Interviewer: A phenylalanine on a helix sits at the heart of this site on dihydroneopterin aldolase from Campylobacteraceae, facing an 82-residue minibinder.

The target is: MISVFIENLEFETIIGLLDFERIEKQKITVQAEFRAKEFVDYAKTCEFIQAKFDKKKFGTVESALEYFKTKFKKKFPTLEYFYMKISKVDIIPNAIVGAKIQKFY

The starting binder is: GEEEERARTRAQLGLLVLYARLLRAAMRRQEANPGLPGEVDGVVRLIRELAEVATPQNQRGVQMLLNRPRRHEREMEARANQ

Computed backbone of the complex, before any changes:
């Protein structure tokens, strides 16, 4: 089965629990992969991800991952596989850090 | 006391947000005009001065700002070599 993927979706958003993080946007990168029978429009999917980050202003990377897992299963009922990784690029001087989720349905 | 520390932390948070925005603007101007001198370095100096007196609550925010210029310099060097 064909996977549709997003490799390096990069944008600024409010994310994190520090007082500074609640006020000042920081750069993140998002990687995702979808295996479903429905058509997954990767351009619209990128727009959806960015829009939800902008609207929700997630507190943690982990909560964002759970949110998108739930939303994408509803959006694509035949989804067999979902992967998402959210990375913060400014937290550690010489490292990229974050969290990822993988779900087989 | 504790009230003075909270007030200092709030004031420093305000400076952090201001410096973050100045840094972003400086980086964008340099990207648009790669020969533009010195502006990013000037803002980094302000952030380093704040770092010397930052309360514990603001220390990670200061470090986050200081990490941005390192990435920016790598990106500018990569563009110059294309």
């Amino acid at each position: 089965m064909i996977s549709v993927f997003i490799e390096n979706l990069e944008f600024e958003t409010i994310i994190g629990l520090l007082d500074f993080e609640r006020i000042e946007k920081q750069k993140i990168t998002v990687q995702a992969e979808f295996r479903a029978k429905e058509f997954v429009d990767y351009a619209k999917t990128c727009e959806f991800i960015q829009a939800k980050f902008d609207k929700k202003k997630f507190g943690t990377v982990e909560s964002a991952l759970e949110y998108f897992k739930t939303k994408f299963k509803k959006k694509f009922p035949t989804l067999e596989y979902f992967y998402m990784k959210i990375s913060k690029v400014d937290i550690i001087p010489n490292a990229i850090v974050g969290a990822k989720i993988q779900k087989f349905y | 006391g504790e009230e003075e520390e909270r007030a200092r932390t709030r004031a420093q948070l305000g400076l952090l947000v201001l410096y973050a925005r100045l840094l972003r603007a400086a980086m964008r101007r340099q990207e648009a005009n790669p020969g533009l001198p010195g502006e990013v370095d000037g803002v980094v100096r302000l952030i380093r001065e704040l770092a010397e007196v930052a309360t514990p609550q603001n220390q990670r925010g200061v470090q986050m700002l200081l990490n941005r210029p390192r990435r920016h310099e790598r990106e500018m060097e990569a563009r110059a070599n294309q």

How do they meet?

Designer: Every structure and outcome here is a computer prediction, not a laboratory measurement. That phenylalanine, target Phe20, is surrounded by Leu13, Leu16, Val17 and Ala20 from the binder's first helix, and Met64 and Leu65 from its third. Nearby, binder arginines form salt bridges with target Glu12, Glu24 and Asp90.

Interviewer: Call the best design so far the incumbent. Does L13H+R24N+M64W+N67L reduce the starting binder's affinity?

Designer: Yes, predicted affinity falls sharply. In the incumbent, Leu13 rests against target Asp19, Phe20 and Ile23, Arg24 pairs with target Glu12 and Glu24, Met64 spans target Phe20 and Ile91, and Asn67 hydrogen-bonds to the target's Asp90 backbone. The variant has no reliable pose. Lost polar bonds and tryptophan's bulk are plausible causes, but cannot be separated.

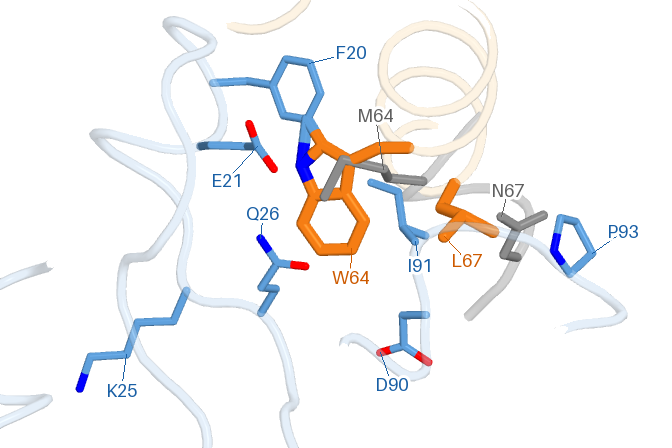
M64W and N67L near target Phe20, Asp90 and Ile91, with old side chains gray, new ones orange and target residues blue. Dashes in these pictures mark polar contacts in a single prediction; a bond that most other predictions lack is treated as absent in the text.

Interviewer: How would you classify L13F+V17L+R24A+N67S: enhancing, neutral or detrimental?

Designer: Strongly detrimental in the prediction, so the starting design stays. Binder Leu13 and Val17 both fit against target Phe20 and Ile23, where larger replacements may crowd. Alanine cannot keep binder Arg24's salt bridges, and serine may fall short of the target backbone. Without a trustworthy new pose, this remains inference.

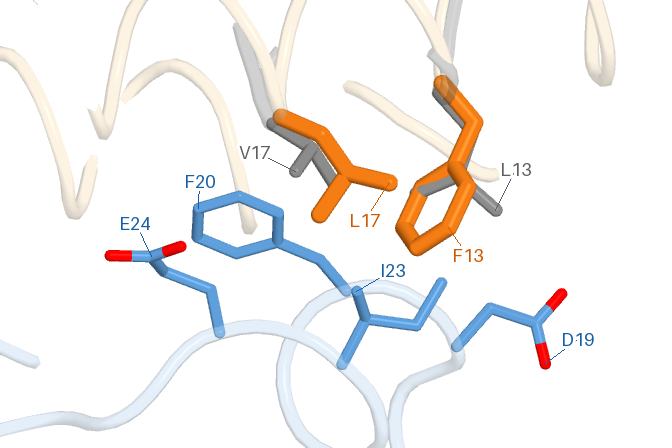
L13F and V17L, overlaid on the incumbent's pose, beside target Asp19, Phe20, Ile23 and Glu24.

Interviewer: In the model, does Q59R tighten or loosen the complex?

Designer: Neither; modelled binding is about the same, and the incumbent stays. Neither side chain at this third-helix position steadily touches the target. Some contacts disappear elsewhere, including binder Arg68's salt bridge to target Glu24, without evident cost.

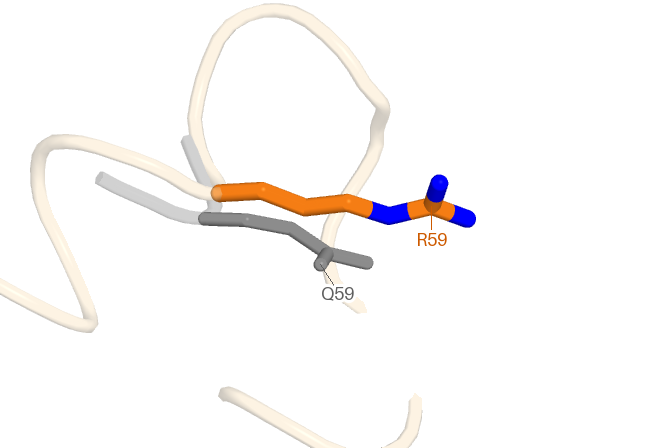
Q59R, with no target residue close enough to draw.

Interviewer: Quick question: does A11E+E31T+Q59R+R60M make it bind better?

Designer: Yes, predicted binding goes up, and this becomes the incumbent. Of these positions, only 60, on the third helix, touches the target, lying against its Leu18 before and after. Methionine may suit that leucine because it offers a flexible nonpolar chain without a charge, though the accompanying changes could contribute too.

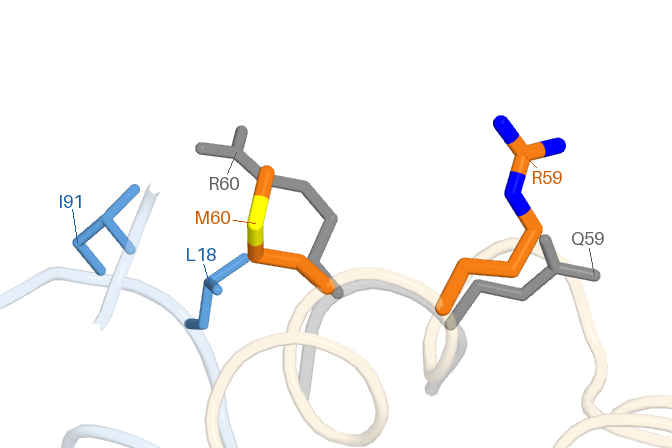
R60M and Q59R, shown with target Leu18 and Ile91.

Interviewer: Does R21Y+G61N+R71K+E75G compromise binding relative to that incumbent?

Designer: Yes, the model has it badly compromised. Beforehand, binder Arg71 pairs with target Asp90 and binder Glu75 with target Lys27, while binder Arg21 and Gly61 just graze target Glu24 and Phe20, respectively. The new contacts are uncertain. Asparagine may crowd the ring, lysine may pair less well than arginine, and glycine gives up a salt bridge while potentially loosening the helix.

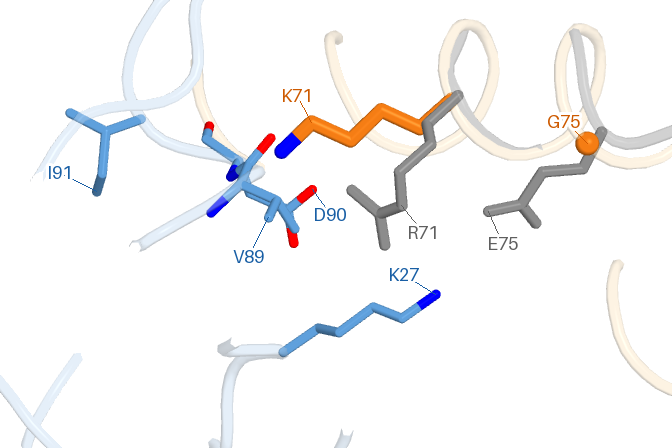
R71K and E75G, overlaid on the incumbent's pose, near target Lys27, Val89, Asp90 and Ile91.

Interviewer: Would L18E+L22Q+L46K+G61A leave it binding any differently?

Designer: Yes, it is expected to bind more strongly, and all four changes carry forward. Ala61, on the binder's third helix, now rests on target Phe20, which glycine only brushes. A methyl group could fill a small gap and steady the helix. The replaced leucines, on the first two helices, have no lasting target contact, nor do their replacements, but alanine's share of the gain is not isolated.

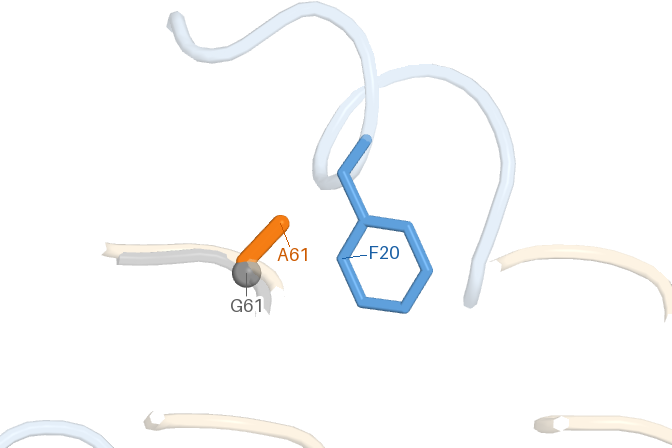
G61A beside target Phe20.

Interviewer: Does T9D reduce affinity?

Designer: No, computed affinity stays about as it is, and the change is not kept. This first-helix position makes no steady target contact as threonine or aspartate, which may be why the added charge matters little.

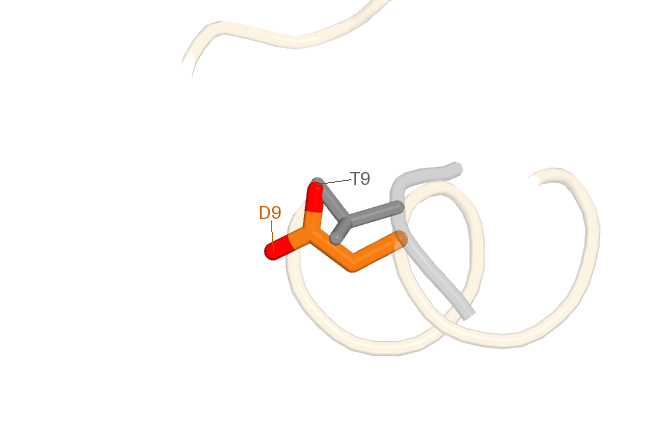
T9D, with no target residue near enough to show.

Interviewer: Is P69S enhancing, neutral or detrimental?

Designer: Enhancing, by prediction, and Ser69 joins the incumbent. Neither residue engages the target directly, but the binder's neighboring contacts shift. Its Met64 now reaches target Asp90, and its Arg71 stops leaning on target Lys27 and hydrogen-bonds to the backbone of target Val89. Proline lacks the amide hydrogen a regular helix needs, so removing it may let the third helix settle more favorably.

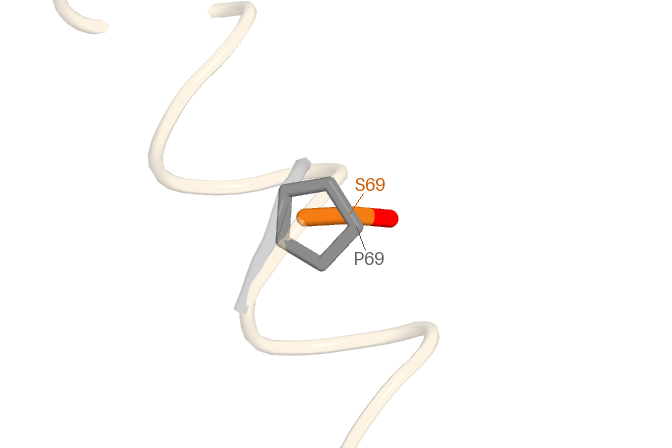
P69S, with no target residue within drawing range.

Interviewer: Does R24F+L65F+R68V+E75W tighten or loosen the modelled complex?

Designer: It loosens the modelled complex greatly. Binder Arg24 and Arg68 both pair with target Glu24, and Arg68 also holds target Asp90 and the Lys25 backbone. Nonpolar replacements cannot make those bonds. Binder Leu65 already touches target Phe20, so a ring there may be too bulky, while binder Glu75 has no steady contact left to lose. The variant cannot be placed reliably.

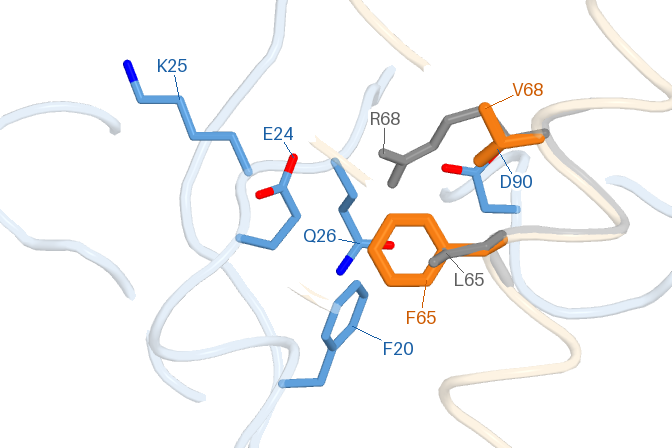
R68V and L65F, overlaid on the incumbent's pose, near target Phe20, Glu24, Lys25 and Asp90.

Interviewer: Does V17F+M60T+R68T+R71M make it bind better?

Designer: No, it is predicted to bind far worse, with no dependable arrangement to inspect. Replacing binder Arg68 and Arg71 removes both positive partners of target Asp90. Phenylalanine may also overfill valine's place against target Phe20 and Ile23, and threonine offers target Leu18 less nonpolar surface than methionine does.

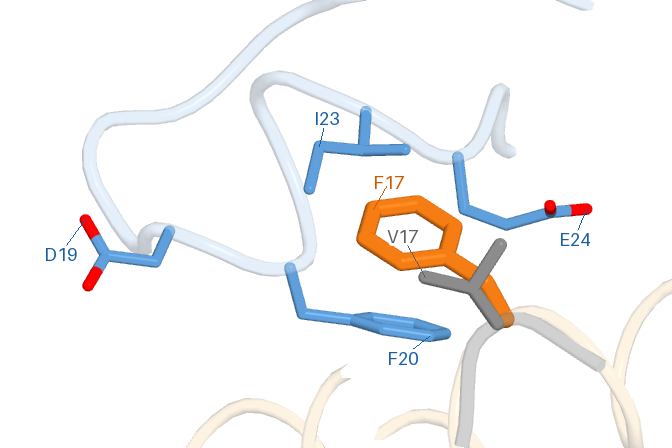
V17F, overlaid on the incumbent's pose, beside target Asp19, Phe20, Ile23 and Glu24.

Interviewer: Does R10E compromise binding relative to the incumbent?

Designer: Yes, predicted binding is weaker, so the binder keeps Arg10. Neither side chain at this first-helix position steadily meets the target, so contacts do not explain it. Reversing the charge might disturb the binder's own helix or its longer-range attraction to an acidic site.

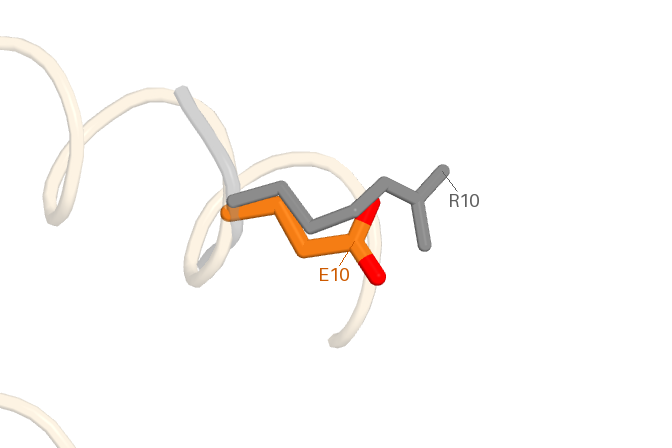
R10E, with no target residue close enough to appear.

Interviewer: Would A61G+Q63D+N67R+R71N bind any differently from the incumbent?

Designer: Yes, much more weakly in the model. On the binder's third helix, this removes Ala61's methyl from target Phe20 and Arg71's charge from target Asp90. It also replaces binder Asn67, which bonds to the backbone of target Asp90 and Ile91. Binder Gln63 only skims target Asp90 and Pro93, but aspartate there could repel the acid. The new pose is too uncertain to apportion blame.

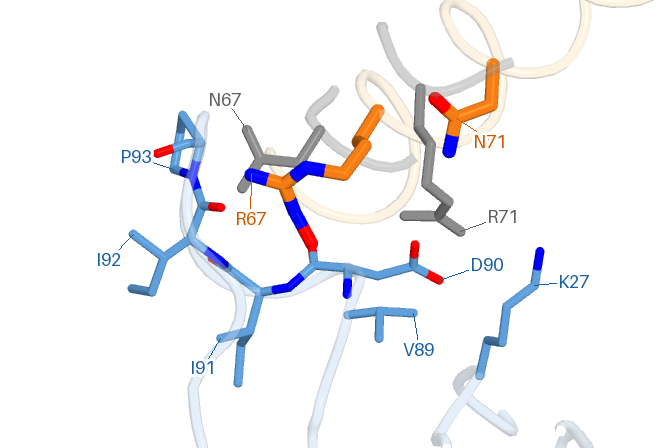
N67R and R71N near target Lys27, Val89, Asp90, Ile91 and Pro93.

Interviewer: Does A32E reduce the binder's affinity?

Designer: No, expected affinity is essentially unchanged, and the incumbent stands. Neither alanine nor glutamate at this point on the first helix has a steady partner on the target.

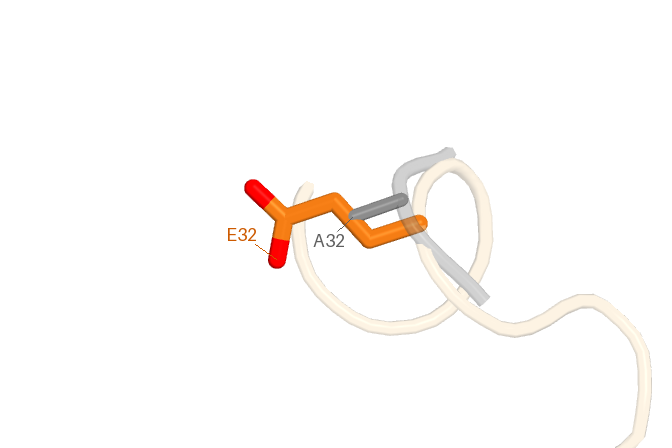
A32E, with no target residue near enough to include.

Interviewer: Classify T9D+R28E+A32E+R45A: enhancing, neutral or detrimental?

Designer: Neutral, as computed, and none of it carries forward. These positions on the first two helices lack lasting target contacts before and after. The binder becomes considerably more negative without apparent cost, which suggests that R10E's penalty concerns that particular position more than overall charge.

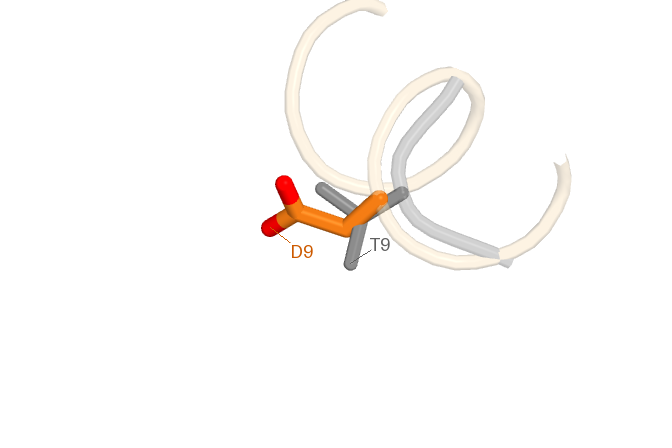
T9D, with no target residue in drawing range.

Interviewer: In the model, does L13Y+V17F+A61F+N67F tighten or loosen the complex?

Designer: The modelled complex loosens drastically. Binder Leu13, Val17 and Ala61 all adjoin target Phe20, and aromatic replacements probably compete for limited room. Phenylalanine's side chain also cannot reproduce binder Asn67's hydrogen bonds to the target backbone. No convincing pose emerges to confirm either explanation.

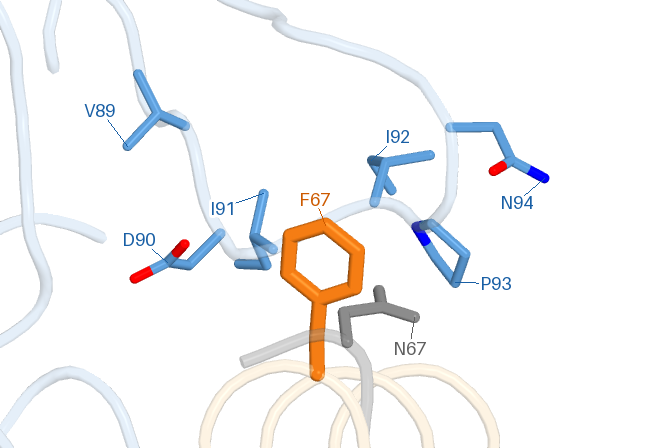
N67F near target Asp90, Ile91, Ile92 and Pro93.

Interviewer: Briefly, does L13V+L65E+N67S+R68K improve binding?

Designer: No, predicted binding is far worse, and the incumbent stays. Glutamate would put a charge where binder Leu65 meets target Phe20. Valine, serine and lysine keep the general character of their predecessors but have less reach, perhaps weakening the packing around target Phe20 and Ile23 and the bonds to target Glu24 and Asp90. The variant's own contacts are unresolved.

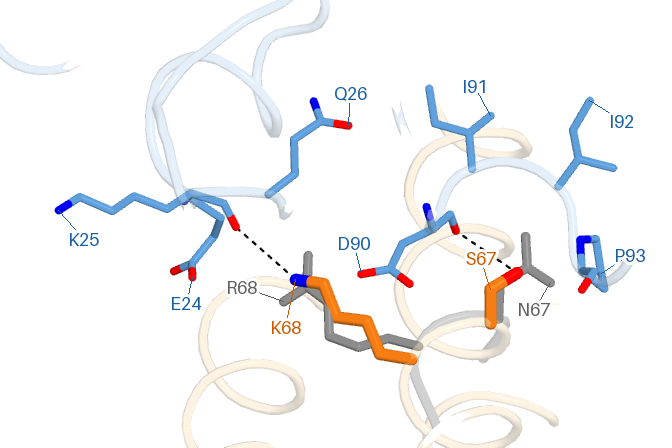
R68K and N67S near target Glu24, Lys25, Asp90 and Ile91.

Interviewer: Which design comes out best overall?

Designer: The one carrying A11E+E31T+Q59R+R60M, then L18E+L22Q+L46K+G61A, then P69S. It is predicted to bind far better than the start, with a confidently modelled interface.

Its sequence is: GEEEERARTREQLGLLVEYARQLRAAMRRQTANPGLPGEVDGVVRKIRELAEVATPQNRMAVQMLLNRSRRHEREMEARANQ

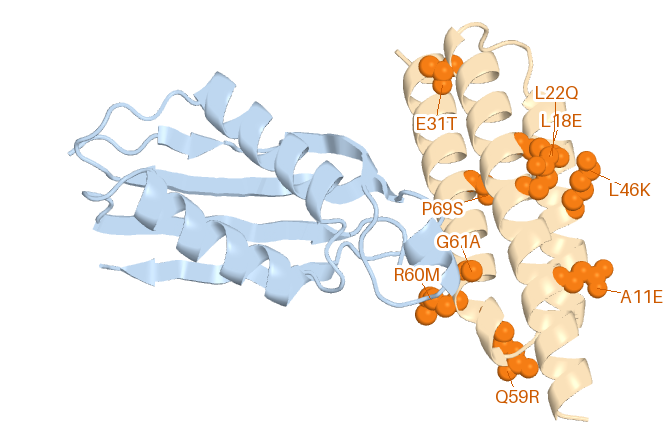
The whole final complex, with the target pale blue, the binder pale orange and side chains that differ from the start as orange spheres.

Interviewer: So what does this target want from a binder?

Designer: The predictions favor a close-fitting, nonpolar enclosure for target Phe20, built from binder Leu13, Leu16, Val17, Met64 and Leu65, with small alanines at 20 and 61. Binder Met60 extends that surface to target Leu18.

Alongside it, they favor arginines at binder positions 24, 68 and 71 to meet target Glu24 and Asp90, and asparagine at 67 to bond with the backbone of the target's Asp90 and Ile91. The helix carrying most of those polar contacts fares better with serine than proline at 69.

They disfavor glutamate at binder position 10, and combinations that put bulk or charge against target Phe20 or strip away the polar contacts. Those large losses all involve several changes together, so they warn against the combinations without showing that any single residue is indispensable.